# Designing a minibinder against a bacterial SnoaL-like domain-containing protein

Target sequence: MTDISLQTLLDERDITRGLSRFARVLDTKSWDQLGEVFAADLRFDYGTGVEQHGMAELRDNMTRFLDKCGGTQHLIGSILVDVDGDRATSRAYVQARHQRTGDHAGPVFDSNGEYIDQWERRAEGWRIVRRDARWASQTGDPAIIGAGNSELG

Starting binder: GDEDEERRRRSQRNFLVYVLDFLLKKLVEKYYPELKKPMEEFIKELKENDDPSETLETLLDKAVDFLQSQGAKISKEELKELYKKFARDFQII

The two are predicted to dock like this:
Amino acid sequence: MTDISLQTLLDERDITRGLSRFARVLDTKSWDQLGEVFAADLRFDYGTGVEQHGMAELRDNMTRFLDKCGGTQHLIGSILVDVDGDRATSRAYVQARHQRTGDHAGPVFDSNGEYIDQWERRAEGWRIVRRDARWASQTGDPAIIGAGNSELG
Amino acid sequence: GDEDEERRRRSQRNFLVYVLDFLLKKLVEKYYPELKKPMEEFIKELKENDDPSETLETLLDKAVDFLQSQGAKISKEELKELYKKFARDFQII
């Protein structure tokens, strides 16, 4: 009989809580807490086909898009976790709602998709070392988060 | 499985078209305003005929071919560099 180890169950719990903590970090704009979820050496692609690397680039994205918009809510669900020793993978749906600063009843920008994450057990606990976002739908005006406004030249 | 991966590829491809739509609108408005209507039809066709096998590379090829067919003087390398800079606006969180 193959036992599911207590450690595997605890690892799945810790990773699931890590995804919830990620959402809370973003929605409270607690950028100094990103390292509680992400490895400093992570690689990531938030759906554009352009890979970025490291905590500095991740924090730049967060401040660029989320510091200037108003309230957000990132709901994480439909979570699947596969633990393999000191590595793991997870897949989770995300619904991310964004509103303009000071406009809690006004229009929104919503993006729905999936995070596909690779995790490693580090000395400080489980950390995401690779994130790929796959966006399935967008509703509303991306200018709410400042997206799409850059000058070409 | 295979269906799940095709769904992921389709979502990725469609998001790339979403980003490309914004880039091409700004490019056309700034440098080739006469191409506004042809560009809108080009994008409409991309949105209506989603192909999960299309990648960023093939979509940029199609965009360059479209722009050059309409008389725009832009190389694939130039459009690719513009995309990389512009895509930083769409690292949606």

All structures and binding effects here are computed predictions, not measurements.

## 1. Lys84Phe/Phe90Ser

Binder Lys84 only grazes target Val50, while Phe90 rests on target Ala147 and Gly148. With Lys84Phe/Phe90Ser in place, predicted binding falls, so the start remains the working design.

Phe84 packs on Val50, but Ser90 hardly reaches the target, and binder Asp89 loses several contacts next door. Removing the ring at 90 may cost more than adding one at 84 returns, though the swaps are not separated.

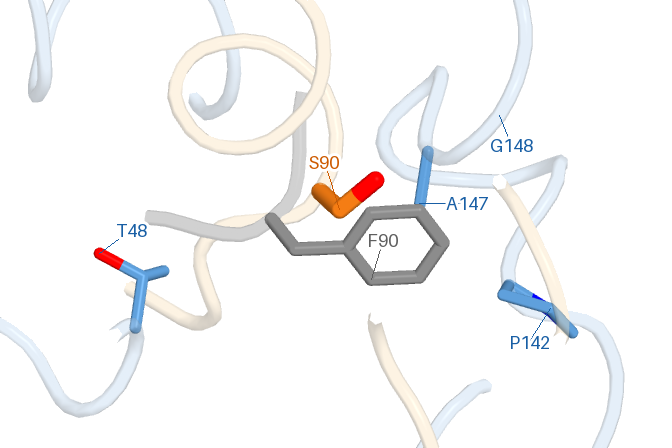
Phe90Ser near target Ala147 and Gly148, with the old side chain gray, the new one orange and target residues blue. These views use one predicted model apiece and draw its polar contacts as dashes; a bond that most other predictions lack is treated as absent in the text.

## 2. Lys26Trp

Binder Lys26 lies against target Asn149 and Leu152. Assuming the binder acquires Lys26Trp, the complex is expected to be about as stable as before, and the swap is not kept.

Trp26 touches only Leu152. Binder Lys85 also picks up Leu152 while Asp89 loses more contacts than it gains, so the changes probably cancel.

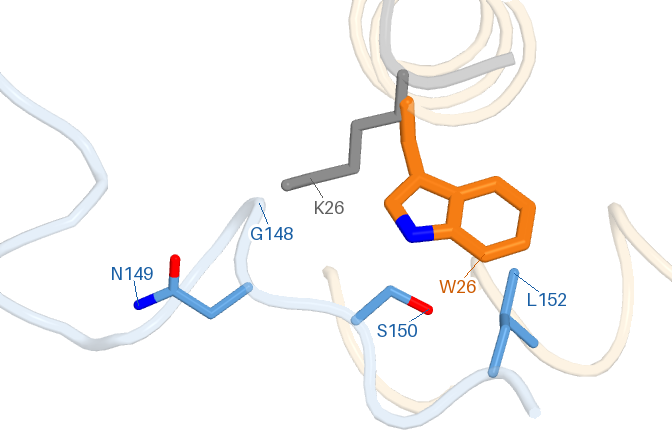
Lys26Trp beside target Asn149 and Leu152.

## 3. Gln12His

Binder Gln12 hydrogen-bonds to the backbone of target Gly47 and leans on target Arg134. It seems from the prediction that this candidate binds about as strongly as the working design, which stays unchanged.

His12 packs on both residues without the hydrogen bond, suggesting that the bond is replaceable.

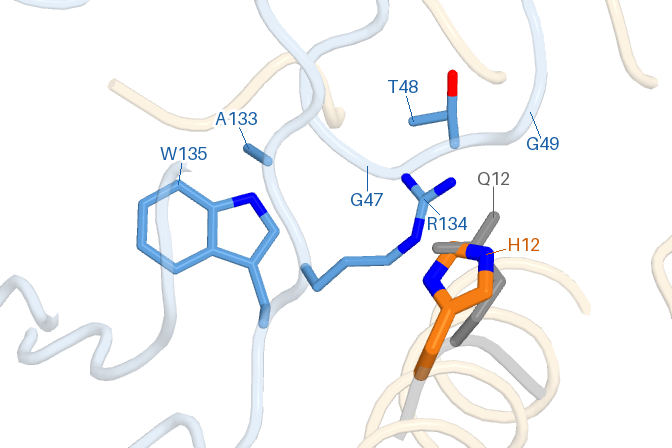
Gln12His with target Gly47 and Arg134.

## 4. Arg8Ile/Ile92Tyr

Binder Arg8 sits near the like charge of target Arg91, and Ile92 packs on target Phe109, Trp135 and Ile145. The Arg8Ile/Ile92Tyr candidate is predicted to bind more strongly and becomes the working design.

Ile8 packs on target Glu114 and Arg134, and binder Glu5 and Arg7 gain salt bridges to target Arg91 and Glu114, respectively. Tyr92 keeps Phe109 and Trp135, reaches target Ala147 and hydrogen-bonds to target Gln138. Relieved repulsion and a ring with a polar tip could both help, but neither can claim the gain alone.

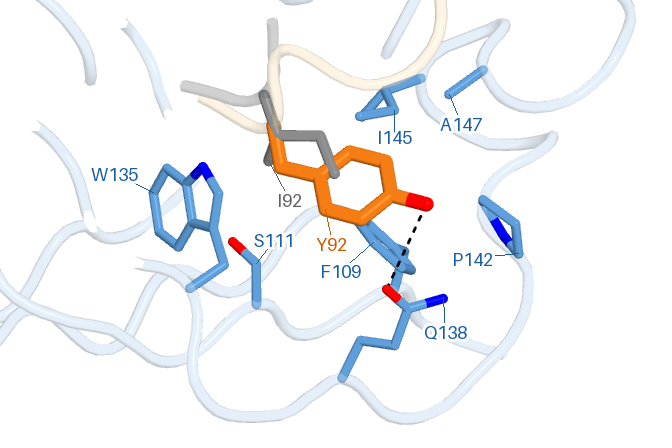
Ile92Tyr among target Phe109, Trp135, Gln138 and Ala147.

## 5. Phe15Gln/Leu56Gln

Binder Phe15 covers target Gly47 and Trp135, and Leu56 touches target Gly49. The modelled interaction loses a great deal of strength against the working design, and both swaps are dropped.

The candidate has no reliable placement on the target, so there are no new contacts to read. Replacing two hydrophobic side chains with amides plausibly weakens the interface, the binder's own core, or both.

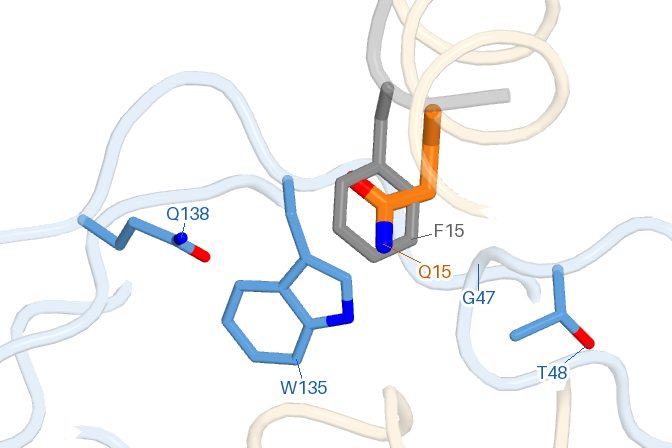
Phe15Gln near target Gly47 and Trp135.

## 6. Ile93Phe

The binder's last residue, Ile93, nestles among target Leu26, Tyr46, Asn61, Met62 and Leu66, with a backbone hydrogen bond to target His98. With Ile93Phe in place, computed binding rises, and the swap joins the working design.

Phe93 trades target Leu26 for Phe65 and adds a backbone hydrogen bond to target His74. The larger ring likely fills this mostly hydrophobic pocket better.

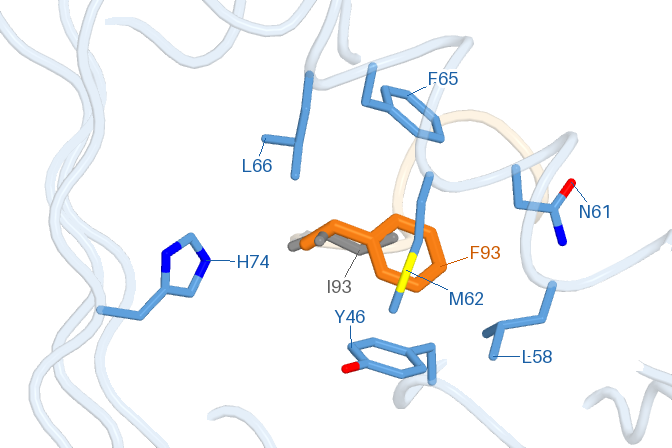
Ile93Phe surrounded by target Tyr46, Met62, Phe65 and Leu66.

## 7. Gln12Glu

Binder Gln12 still contacts target Arg134 and hydrogen-bonds to the target's Gly47 backbone. Assuming the binder acquires Gln12Glu, the complex is predicted to be far less stable, so glutamine stays.

Glu12 loses the hydrogen bond but forms a salt bridge with Arg134. Histidine gave up the same bond harmlessly, so the contacts alone do not explain the drop. Perhaps a carboxylate is costly to bury beside the target's backbone oxygens.

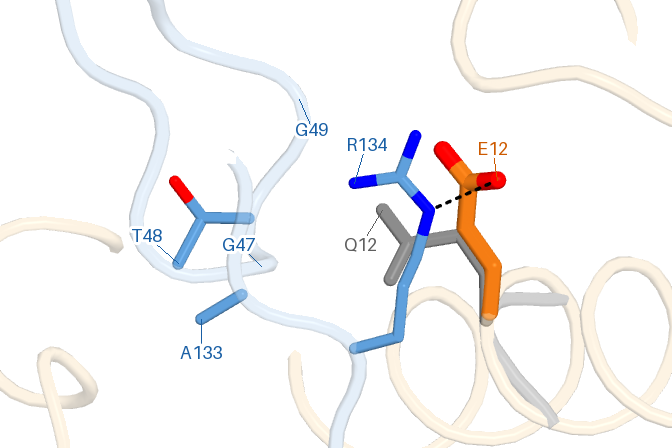
Gln12Glu between target Gly47 and Arg134.

## 8. Ile8Gln/Leu27Tyr

Binder Ile8 packs on target Glu114, Ile116 and Arg134, while Leu27 meets target Leu152. In the prediction, this candidate seems to bind much less strongly than the working design, and it is set aside.

No dependable binding arrangement emerges. Glutamine may suit the patch around Ile116 poorly, or tyrosine may crowd the binder's helices, and the pair cannot tell us which.

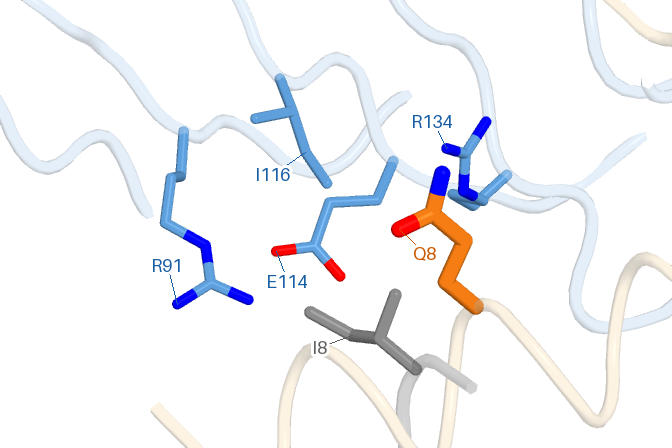
Ile8Gln near target Glu114, Ile116 and Arg134, with the candidate overlaid on the earlier design's pose.

## 9. Leu16Ala/Lys84Ala

Binder Leu16 and Lys84 rest on target Thr48 and Val50, respectively. The Leu16Ala/Lys84Ala candidate is expected to bind less strongly and is not carried forward.

Ala16 has no consistent contact, and Ala84 just brushes Val50. Binder Gln12, Phe15 and Leu56 also lose contacts with target Gly47 or Gly49. Shortening both side chains probably loosens the grip on this glycine-rich loop.

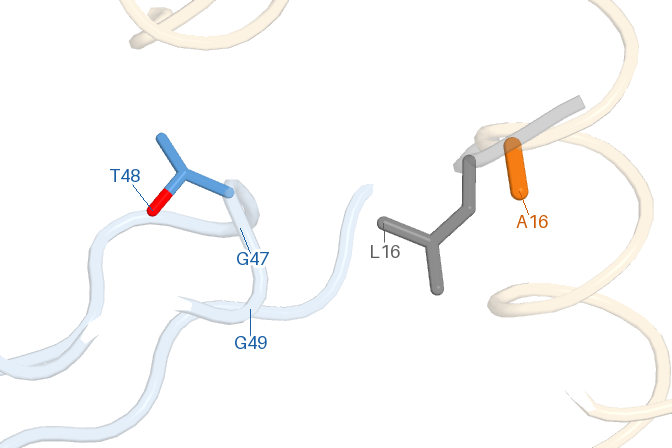
Leu16Ala beside target Gly47, Thr48 and Gly49.

## 10. Gln91Arg

Binder Gln91 packs on target Tyr46 and hydrogen-bonds to target Gln52 and Asn61. With arginine here, the predicted interaction loses strength, so the working design stands.

Arg91 keeps Tyr46 and Gln52 and reaches target Phe65, but loses the bond to Asn61. Binder Phe90 also slips off target Gly148. A compact, neutral amide appears to fit better than a long, charged chain.

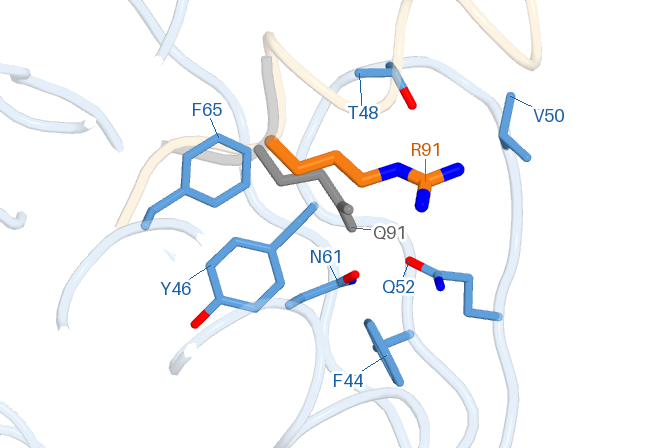
Gln91Arg among target Tyr46, Gln52, Asn61 and Phe65.

## 11. Gln12Gly/Arg88Asn

Binder Gln12 spans target Gly47 and Arg134, while Arg88 only skims target Glu57 and Phe65. With Gln12Gly/Arg88Asn in place, modelled binding rises, and both swaps enter the working design.

Gly12 makes only faint contact with target Arg134 and Trp135. The backbone of Asn88 hydrogen-bonds to target Arg64, and binder Phe93 gains target Leu58. Less bulk at 12 or less positive charge near Arg64 may let the binder settle better, but the credit cannot be divided.

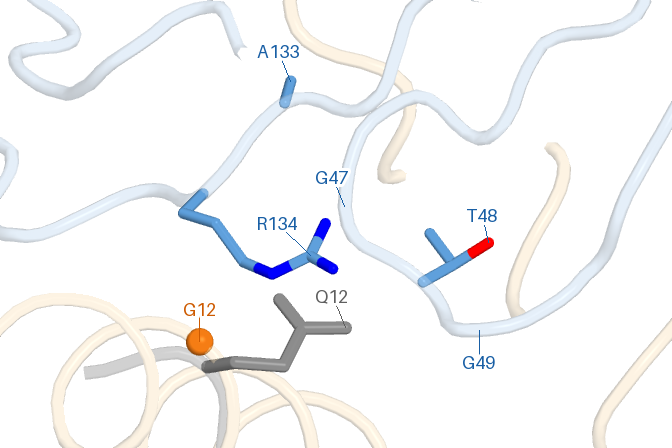
Gln12Gly next to target Gly47 and Arg134.

## 12. Tyr83Phe/Gln91Leu

Binder Tyr83 packs on target Val50 and hydrogen-bonds to the target's Thr48 backbone. Binder Gln91 touches target Tyr46 and Phe65 and hydrogen-bonds to target Asn61. Assuming the binder acquires both swaps, the complex is computed to be less stable, and neither is kept.

Phe83 still meets Val50, and Leu91 packs on Asn61 and Phe65, but neither side chain can hydrogen-bond. Losing one or both bonds is the likely cost.

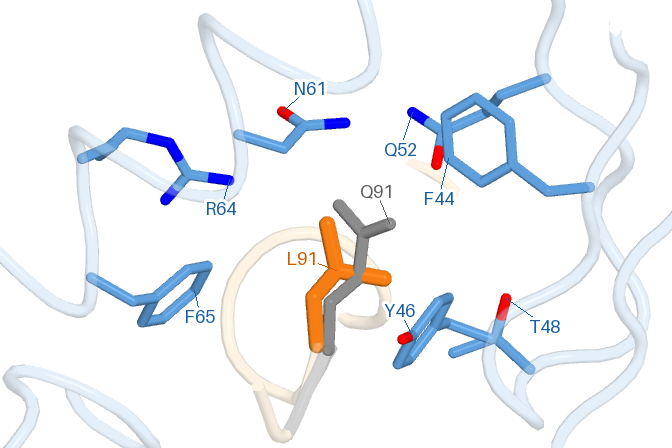
Gln91Leu near target Tyr46, Asn61 and Phe65.

## 13. Asp4Tyr/Phe15Thr

Binder Asp4 lies near the like charge of target Glu114, and Phe15 sits on target Gly47 and Trp135. This candidate seems, by prediction, to bind far less strongly than the working design and is discarded.

Tyr4 finds target Tyr93, but Thr15 scarcely reaches Gly47. Binder Arg7 loses its salt bridge to Glu114, and binder Tyr18 its hydrogen bond to target Gln138. The missing ring at 15 is a reasonable suspect, though Tyr4 may also shift the helix.

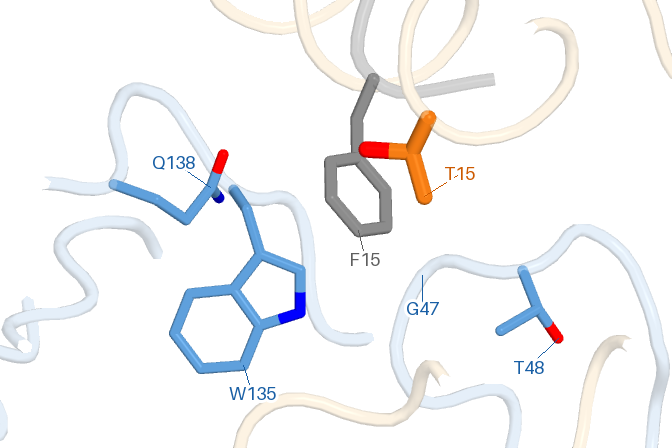
Phe15Thr facing target Gly47 and Trp135.

## 14. Phe15Leu/Lys85Asn

Binder Phe15 packs on target Gly47 and Trp135, while Lys85 hydrogen-bonds to the backbone of target Glu151. The Phe15Leu/Lys85Asn candidate is expected to bind much less strongly, leaving the working design as it is.

Leu15 keeps both partners, whereas Asn85 only grazes target Ser150, and contacts around target Gly148 rearrange. These changes do not clearly explain so large a drop. Every replacement of Phe15 fares badly, hinting that its flat ring matters, but each comes with a second swap.

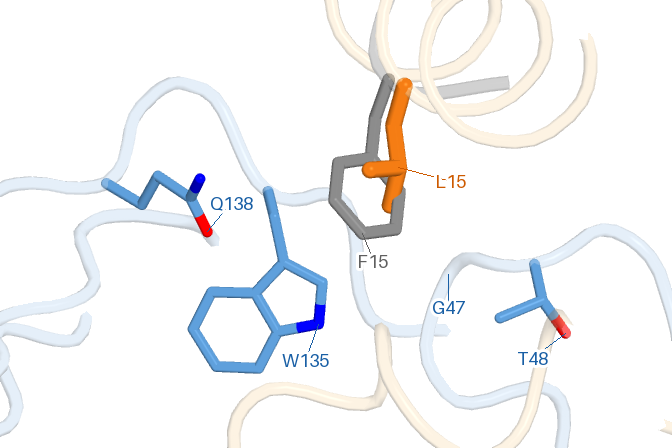
Phe15Leu against target Gly47 and Trp135.

## 15. Phe90Tyr

Binder Phe90 lies on target Gly148. With tyrosine here, the modelled interaction keeps roughly the strength of the working design, and phenylalanine stays.

Tyr90 makes the same contact, and its hydroxyl finds no target partner. Either ring can apparently lie against the exposed glycine backbone.

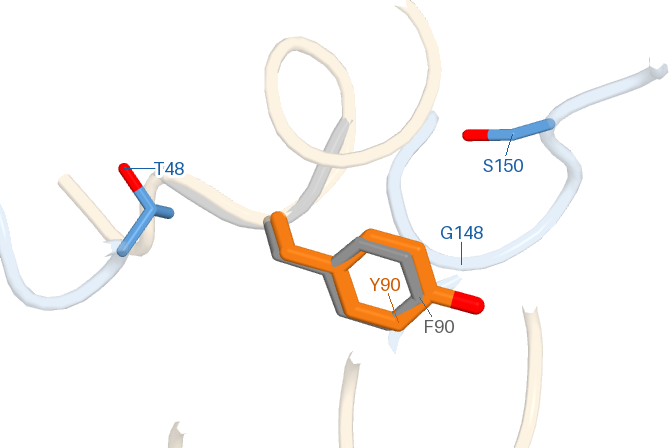
Phe90Tyr beside target Gly148 and Ser150.

## 16. Phe90Ser/Phe93Tyr

Binder Phe90 covers target Gly148, while Phe93 packs among target Tyr46, Leu58, Asn61, Met62, Phe65 and Leu66. With Phe90Ser/Phe93Tyr in place, predicted binding falls, and the pair is not adopted.

Ser90 leaves Gly148 and just brushes target Thr48. Tyr93 hydrogen-bonds to Asn61 but loses Leu58, and its backbone bond moves from target His74 to His98. Both candidates with Ser90 do worse, so the lost ring may be responsible, although burying a hydroxyl at 93 could contribute.

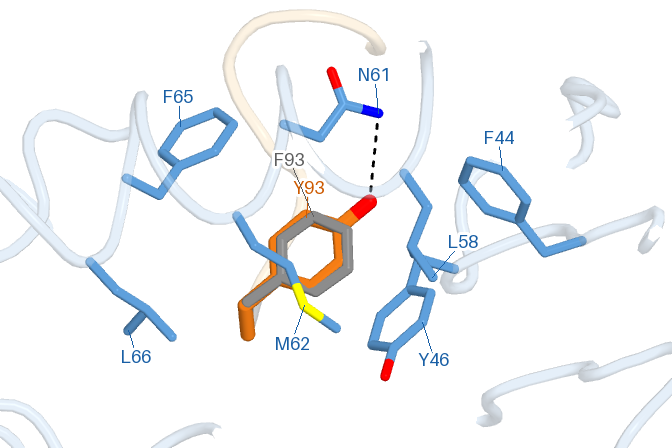
Phe93Tyr among target Tyr46, Leu58, Asn61 and Phe65.

## The best design and what the target wants

The best design is candidate 11, carrying Arg8Ile/Gln12Gly/Arg88Asn/Ile92Tyr/Ile93Phe. It is predicted to bind far better than the start, with a confidently modelled interface.

Final binder: GDEDEERIRRSGRNFLVYVLDFLLKKLVEKYYPELKKPMEEFIKELKENDDPSETLETLLDKAVDFLQSQGAKISKEELKELYKKFANDFQYF

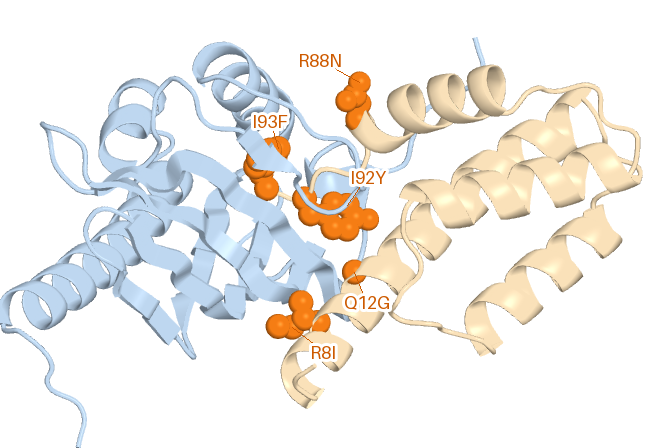
The final complex, with the target pale blue, the binder pale orange and side chains that differ from the start as orange spheres.

The predictions favor a binder anchored by its tail. Phe93 fills the hydrophobic pocket around target Met62, Phe65 and Leu66, the clearest gain from a single swap. Before it, the favored residues are Tyr92 against target Trp135 and Gln138, a neutral Gln91 bonding to target Asn61, and either phenylalanine or tyrosine at 90 over target Gly148.

On the binder's first helix, they favor hydrophobic Ile8 by target Glu114 and Arg134, a small, uncharged residue at 12, and Phe15 and Leu16 on the target's Gly47–Thr48 loop. On the fourth helix, they favor Tyr83 and Lys85 bonding to the target's backbone, and neutral Asn88 near target Arg64. Most of these preferences rest on paired swaps and are correspondingly less certain.

The predictions argue against glutamate at binder position 12 and arginine at 91, even though both make new contacts. More tentatively, they disfavor replacing Phe15, shrinking Leu16 or Phe90, and stripping the polar groups from Tyr83 and Gln91.